A nanobody against a Capnocytophaga alpha/beta hydrolase

Target, an alpha/beta hydrolase family protein or one domain of it: MNIKDNLSIYLMPGMAASPKIFERLQFPNNFRVHLLDWITPEKEESLAHYAGRIAVAITEPSPVLLGVSFGGIIVQEIAKQLNDYRKIVLISSVKTQYELPKKMLLARYTNLHKLLPTRTISDLEFWKRFSFSELMTKRIALYEKYIGMRSPAYLDWSIDRIVNWQQKEPLPHTVHIHGDKDPVFPIQYIKNAIVVKNGTHIMIINRYKWFNENLLNILQSN

Starting nanobody: QVQLVESGGSLVQPGGSLRLSCAASGRTSILKAMGWFRQAPGKEREFVAAIRLKDGEINYADSAKGRFTLSRDNTKNTVYLQMNSLKPDDTAVYYCAADKDVPVDVEYGEFDYWGQGTQVTVSS

Co-folded model of the target and the binder:
């Protein structure tokens, strides 16, 4: 890919995250950067149908699709429905069902993930009020601006769709960037990724300088 | 464009005190945050304290609270780390860091400029 080409890139945030997670990323002026966002899922909506509704916003040819965490799964499902795409960039995500941690695979067969108290999890004011330490309260406040859609229905749907996602092979033209300190998708289950030393699950936010220094070169490589 | 020089590191006895200085030079007007990190042998570099230059808000690591005080001298573009009640666990190379932006989470340490470090040794 030639850096001088006009390039359309679509950015999809992770579960419960706002597109503001990308606010510190810097792209060359010849890039057309589009921020995707979560929409409310329909009742029992399949991942493919949901991805198709998001894909309505993708109007430019040969897009680069970039996704963080669950957003990485969404952009892969979008890519399956496009006539073409230039590249898939996954950050803190997975490119096959075999990269999901064993605890998520166990949840798939037992359905125990459906017992998660997503109403309590979604209530930021509850967590602020009932924090067990000053550090936890500080962390919630620090990252609150990056939190987006978090209704219980959305969280239930999202968790179920991640746990039950079944993709056996990586899609063509996929680049995977992953932190070796990611506790959500542990590096031990990840194959063939660009490893960010000490990168966490939220490294797109707190390691944005790494992405500003490296992402353009990654986009240029084949 | 910005250079940071630490000073004040030395050998001290447990319970002792030490004051570190970091002088910034060059295009210091672009800086929005300054702070201290430390790295013990065989360990990862960890956050100690930082100050937001606009309003003077200071953040301390839990290990530093109550024992360490960060301060600044605006006329000299210098920040200080006063370290009291020193313990052998405080033994490390202490690095000054500065940033053109305020990092999203100062504890994870994405700062633009770094000094060469000054050694602090607390004898056992």
């Amino acid at each position: 890919m030639n850096i001088k080409d006009n390039l359309s890139i679509y950015l999809m945030p992770g579960m419960a995250a706002s597109p503001k997670i990308f606010e510190r990323l810097q792209f060359p002026n010849n890039f057309r950067v589009h921020l995707l966002d979560w929409i409310t899922p329909e009742k029992e909506e399949s991942l493919a149908h949901y991805a198709g509704r998001i894909a309505v916003a993708i109007t430019e040819p040969s897009p680069v699709l970039l996704g963080v965490s669950f957003g990485g799964i969404i952009v892969q499902e979008i890519a399956k429905q496009l006539n073409d795409y230039r590249k898939i960039v996954l950050i803190s995500s997975v490119k096959t069902q075999y990269e999901l941690p064993k605890k998520m695979l166990l949840a798939r067969y037992t359905n125990l993930h459906k017992l998660l108290p997503t109403r309590t999890i979604s209530d930021l004011e509850f967590w602020k009020r009932f924090s067990f330490s000053e550090l936890m309260t500080k962390r919630i406040a620090l990252y609150e601006k990056y939190i987006g859609m978090r209704s219980p229905a959305y969280l239930d749907w999202s968790i179920d769709r991640i746990v039950n996602w079944q993709q056996k092979e990586p899609l063509p033209h996929t680049v995977h960037i992953h932190g070796d300190k990611d506790p959500v998708f542990p590096i031990q289950y990840i194959k063939n990724a660009i490893v960010v030393k000490n990168g966490t699950h939220i490294m797109i936010i707190n390691r944005y300088k790494w992405f500003n220094e490296n992402l353009l070169n990654i986009l240029q490589s084949n | 464009q910005v250079q940071l020089v630490e000073s004040g590191g030395s050998l001290v006895q447990p319970g002792g005190s030490l004051r570190l200085s970091c002088a910034a030079s060059g295009r210091t007007s672009i800086l929005k945050a300054m702070g201290w990190f430390r790295q013990a042998p065989g360990k990862e570099r960890e956050f100690v304290a930082a100050i937001r230059l606009k309003d003077g808000e200071i953040n301390y690591a839990d290990s530093a609270k109550g024992r360490f005080t960060l301060s600044r001298d605006n006329t000299k573009n210098t920040v200080y780390l006063q370290m009291n009640s020193l313990k052998p666990d405080d033994t490390a190379v202490y690095y000054c860091a500065a940033d053109k932006d305020v990092p999203v989470d100062v504890e994870y340490g994405e700062f633009d400029y770094w000094g060469q470090g000054t050694q602090v040794t607390v004898s056992s």

The site combines basic side chains (R24 and R139 in loops, R207 and K209 in helical segments) with a hydrophobic and aromatic patch of L142, Y143, Y146 and I205. The nanobody meets it mostly through an acidic CDR3, and its framework K65 pairs with target E134. Numbering runs sequentially along each chain and follows no antibody scheme. All structures and binding effects here are model predictions, so experiments might show otherwise. Each design is compared with the baseline, the best design up to that point.

The first design is D105E. Binder D105, in CDR3, forms a salt bridge with target R139, hydrogen bonds to Y143 and lies against L142 and Y143. The variant is predicted to bind less strongly. No reliable pose emerges. Glutamate keeps the charge, so its extra methylene may put the carboxylate out of register with its partners.

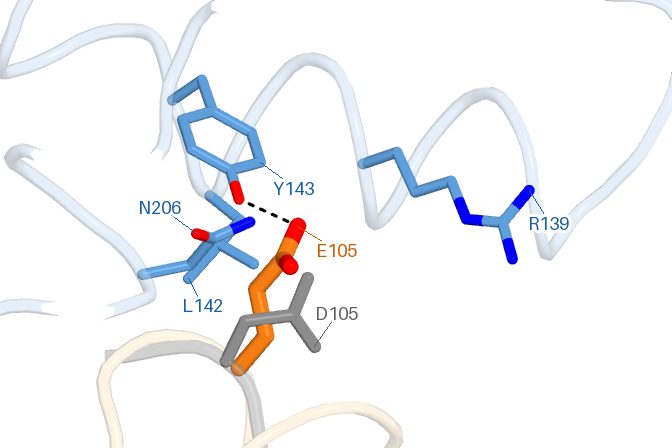
D105E beside target R139, L142, Y143 and N206, with the old side chain gray, the new one orange and target residues blue. Dashes in these pictures mark polar contacts in a single prediction; the discussion ignores those that don't recur across predictions.

D105G removes the side chain that reaches R139 and Y143. With this substitution, predicted binding suffers. The placement of the nanobody is uncertain, but glycine cannot supply the salt bridge and may also loosen the loop.

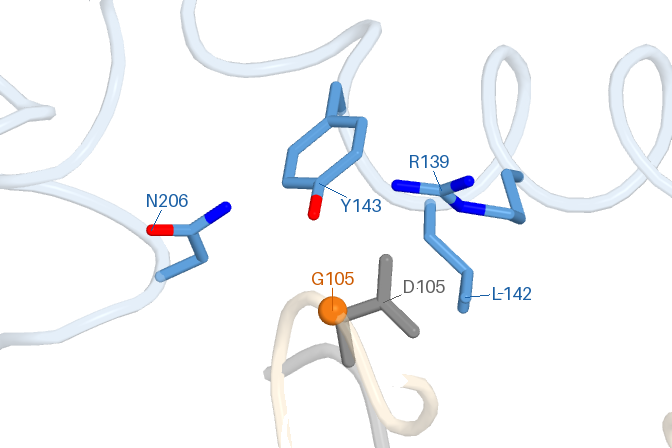
D105G with target R139, L142, Y143 and N206.

D105W puts a large aromatic ring at the same position, by L142 and Y143. Where it is made, the computed affinity slips, again without a trustworthy pose. Taken together, the substitutions at 105 suggest a need for both negative charge and short reach. The starting design remains the baseline.

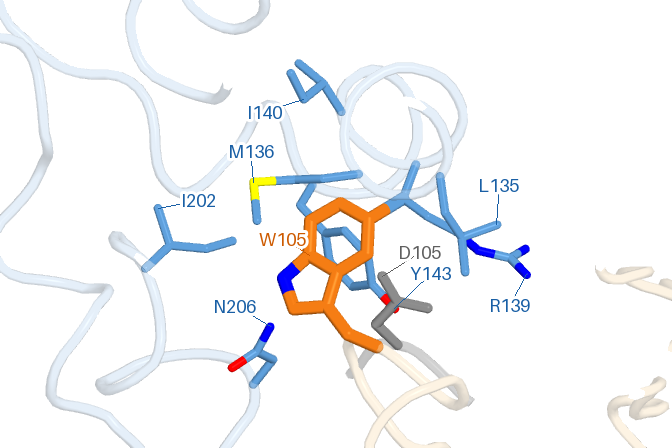
D105W among target L135, R139, Y143 and N206.

The next design pairs Y108S with D112E, both in CDR3. Binder Y108 rests on target R139 and N206, and D112 forms a salt bridge with K209. The variant is expected to bind less strongly, and its contacts are unresolved. Either the lost ring surface or the longer acid could be responsible.

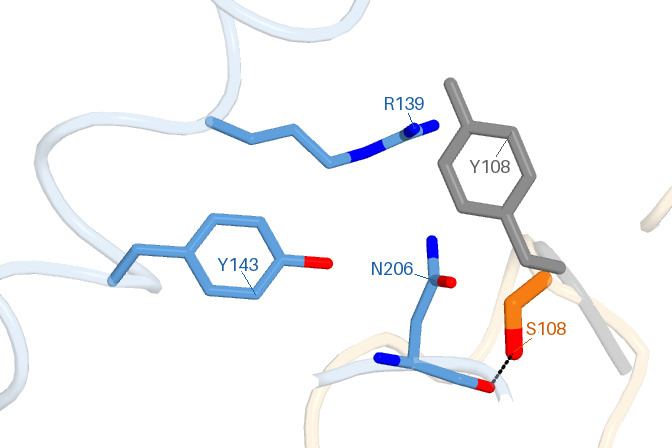
Y108S with target R139, Y143 and N206.

P103D replaces a CDR3 proline that only grazes target R24. Here modelled binding suffers, and no dependable pose is found. An acid near an arginine looks attractive, but the proline may matter more for holding the loop's shape.

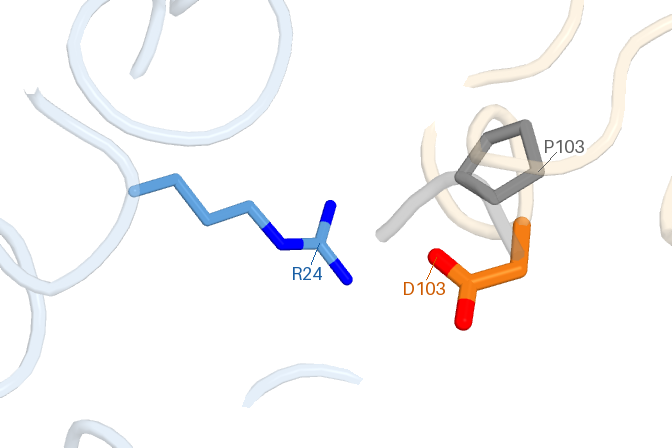
P103D next to target R24.

V104I enlarges a CDR3 valine that nestles against target R24, Y146 and I205. With this substitution, predicted affinity is roughly preserved, though the pose is doubtful. Isoleucine is also branched and nonpolar, which may explain the tolerance. The baseline keeps its valine.

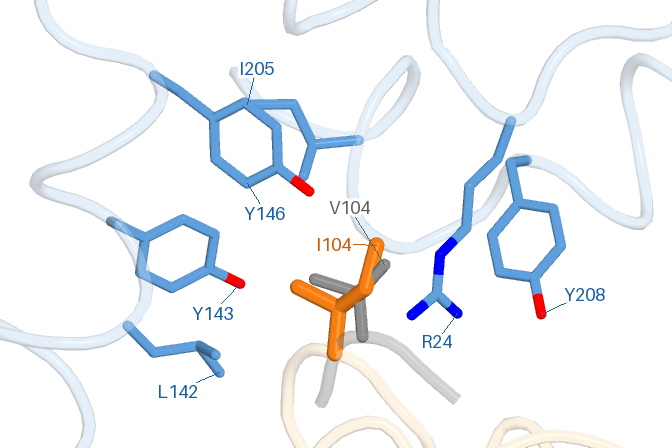
V104I among target R24, Y143, Y146 and I205.

V104A trims the same valine, taking away methyl groups from the contact with Y146 and I205. The variant is predicted to bind less strongly. The structure is too uncertain to read, but alanine plausibly covers too little of the hydrophobic patch.

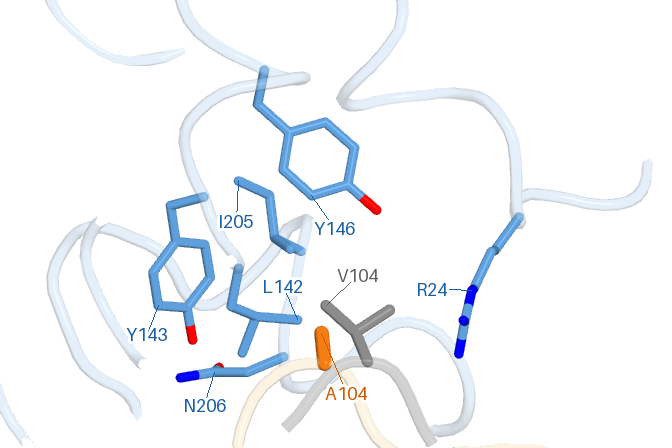
V104A with target R24, Y143, Y146 and I205.

E110L comes together with D112E. Binder E110, in CDR3, lies along target R207 and K209 and forms a salt bridge with R207, while D112 pairs with K209. For this combination, computed binding suffers, with no settled pose. Leucine gives up a charge beside basic residues, a likely cost, although D112E may contribute.

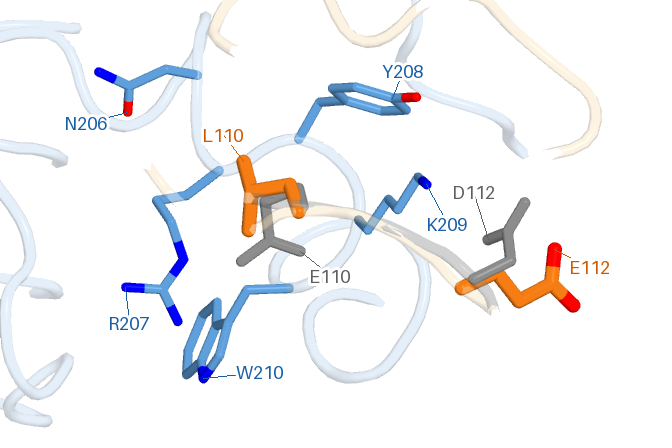
E110L and D112E laid onto the baseline pose, near target R207, Y208, K209 and W210.

D99P and Y108I alter the CDR3 aspartate that pairs with target K209 and the tyrosine that covers R139 and N206. Where both are made, the expected affinity slips. The model offers no firm placement. Proline removes a charge and constrains the backbone, but its effect cannot be separated from that of the isoleucine.

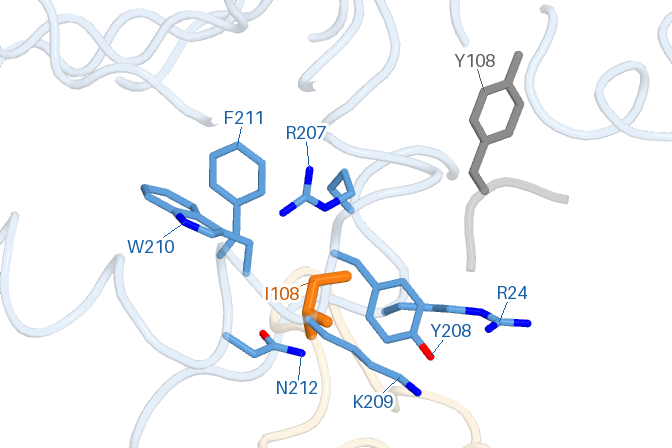
Y108I, with the variant laid onto the baseline pose and target R24, R207, Y208 and K209 drawn.

V104T exchanges a methyl for a hydroxyl in the valine facing target R24, Y146 and I205. The variant is predicted to bind less strongly, and its pose is unreliable. Threonine has nearly the shape of valine, so polarity is the likely problem. Along with the isoleucine and alanine results, this points to a nonpolar side chain at least as large as valine.

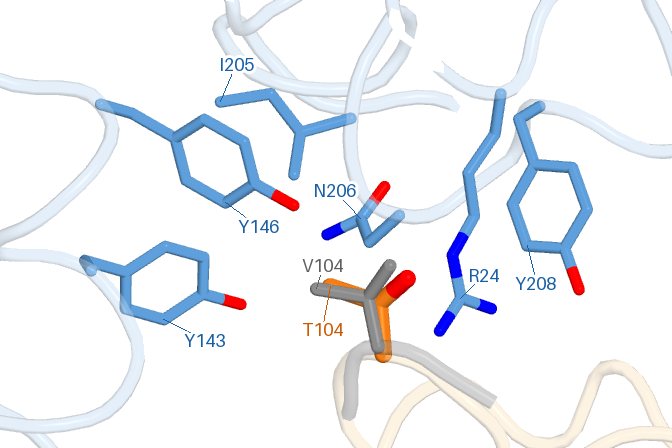
V104T with target R24, Y143, Y146 and I205.

Y108L, on its own, replaces the ring that sits against target R139 and N206. Modelled binding is essentially unaffected. L108 keeps the N206 contact and lets go of R139, while binder D112 now also presses against K209. The tyrosine's ring and hydroxyl seem dispensable in this pose. The baseline is still the starting design.

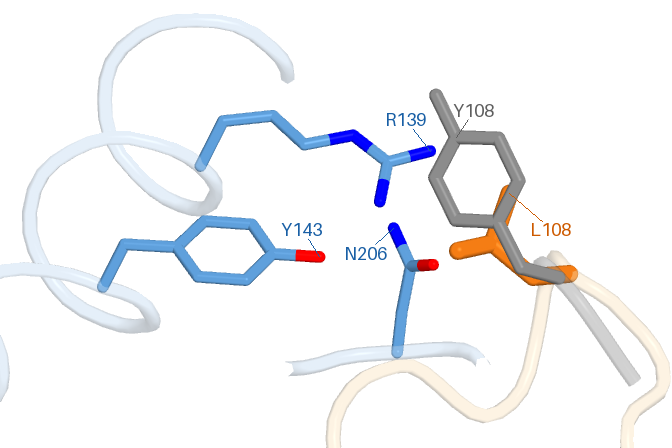
Y108L with target R139, Y143 and N206.

V102P changes a CDR3 residue whose backbone hydrogen bonds to target R24. Where it is made, the predicted affinity climbs. P102 retains that bond, and the pose shifts. Binder D101 gains a salt bridge with R24 and a backbone hydrogen bond to Y208, framework E44 pairs with target K197, and V104 leaves I205. Proline can still accept a hydrogen bond at its carbonyl, and next to P103 it may stiffen the loop in a shape that presents D101 well. This design becomes the baseline.

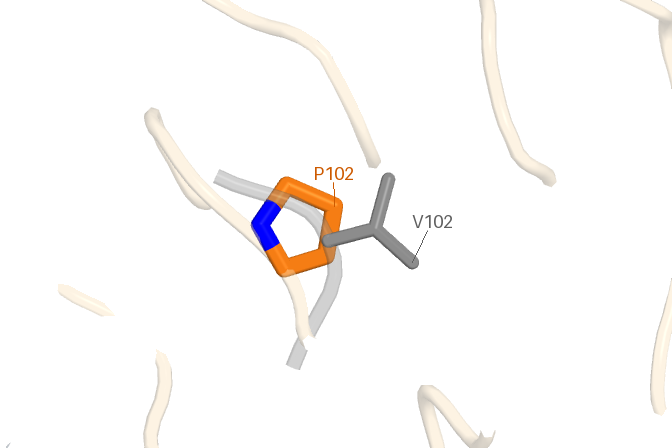
V102P, with the old binder laid onto the new pose and no target residue close enough to draw.

I58L changes a CDR2 residue that just brushes target L135. The variant is predicted to bind more strongly. L58 makes no consistent contact with the target, yet in CDR3, P103 settles against Y208 and D105 against L142. The effect is presumably indirect, since contacts at 58 do not explain it. I58L is carried forward alongside V102P.

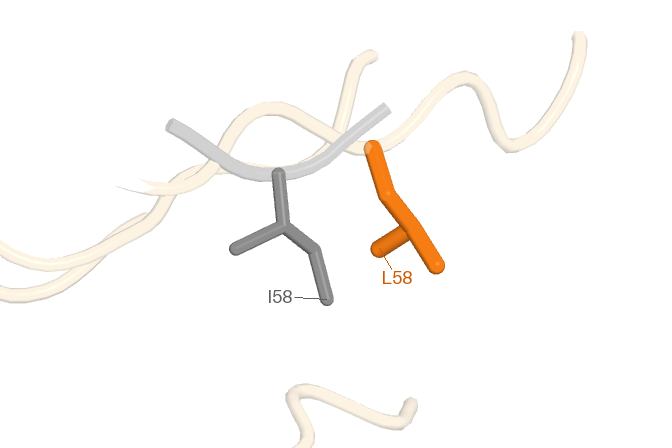
I58L, with no target residue close enough to draw.

The next design combines E57R and E110D. Binder E57, in CDR2, is only in glancing contact with target L142. In this baseline E110 lies on R207 and K209, forms a salt bridge with R207, and has backbone-mediated hydrogen bonds with K209 and W210. With the pair in place, computed binding improves. R57 still only skims L142. D110 keeps its hold on R207 and the backbone bond to K209, but gives up the W210 bond and the packing on K209, while binder Y108 picks up L135. A shorter acid may let the loop sit more snugly, though neither substitution is tested alone. Both join the baseline.

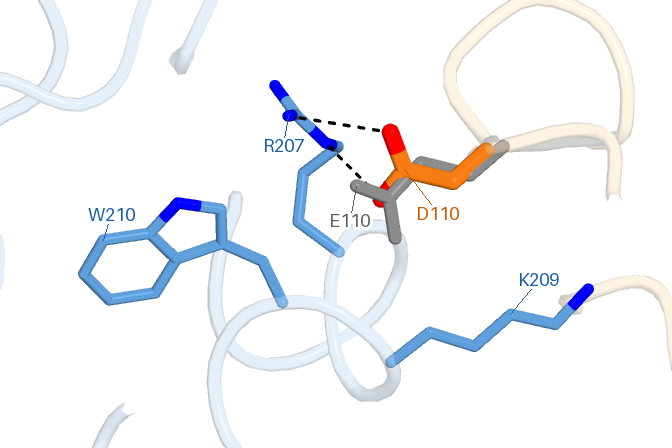
E110D with target R207, K209 and W210.

D101K and Y108W follow, both in CDR3. Binder D101 now has a salt bridge with target R24 and hydrogen bonds to Y208, and Y108 lies against L135, T200 and N206. Where these are made, the predicted affinity falls sharply, and no credible pose remains. Lysine would bring a positive charge up to R24, and tryptophan may crowd its neighbors, but their shares of the loss are unknown. Neither is kept.

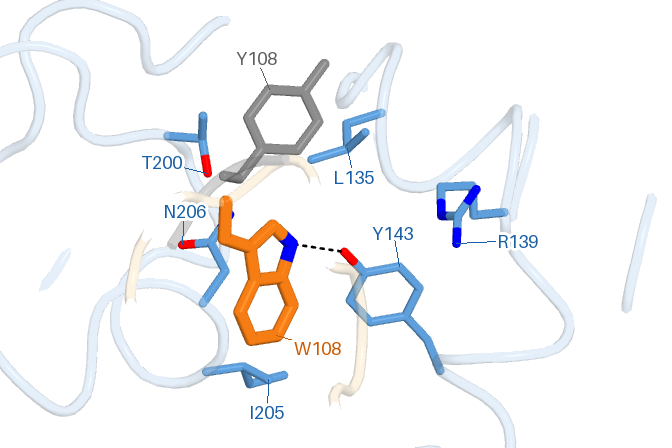
Y108W among target L135, R139, T200 and N206.

The best design overall carries E57R, I58L, V102P and E110D. It is predicted to bind far better than the start, with a confidently modelled interface.

Final nanobody: QVQLVESGGSLVQPGGSLRLSCAASGRTSILKAMGWFRQAPGKEREFVAAIRLKDGRLNYADSAKGRFTLSRDNTKNTVYLQMNSLKPDDTAVYYCAADKDPPVDVEYGDFDYWGQGTQVTVSS

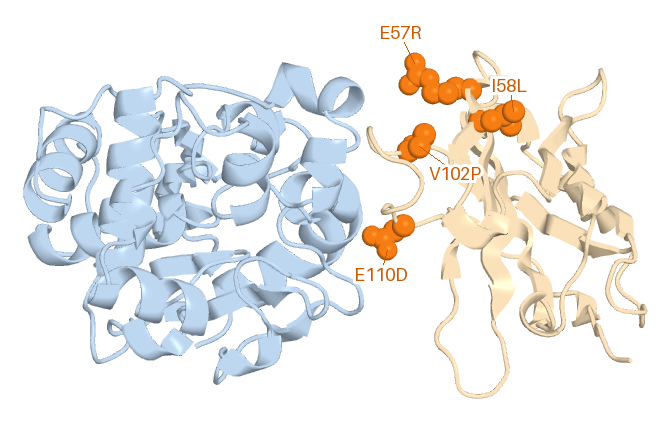
The final complex, with the target pale blue, the binder pale orange and side chains that differ from the start as orange spheres.

For this target, the predictions favor an acidic CDR3 matched to the basic residues of the site. Binder D101 meets R24, D105 and E107 meet R139, D110 meets R207, and D99 and D112 meet K209, with framework E44 reaching K181 in the final pose. The clearest requirement is aspartate at 105, where even glutamate is disfavored. Prolines at 102 and 103 appear to shape the loop, a valine-like nonpolar residue at 104 covers target Y143 and Y146, and tyrosine at 108 fits against L135, T200 and N206, with leucine tolerated in the starting pose. Leucine at 58 is favored despite making no lasting contact.

The predictions argue against a smaller or polar residue at 104 and against trading P103 for an acid. Removing or reversing the charges at 99, 101 and 110, lengthening D112, and placing serine, isoleucine or tryptophan at 108 also look unfavorable, though that evidence comes only from paired substitutions.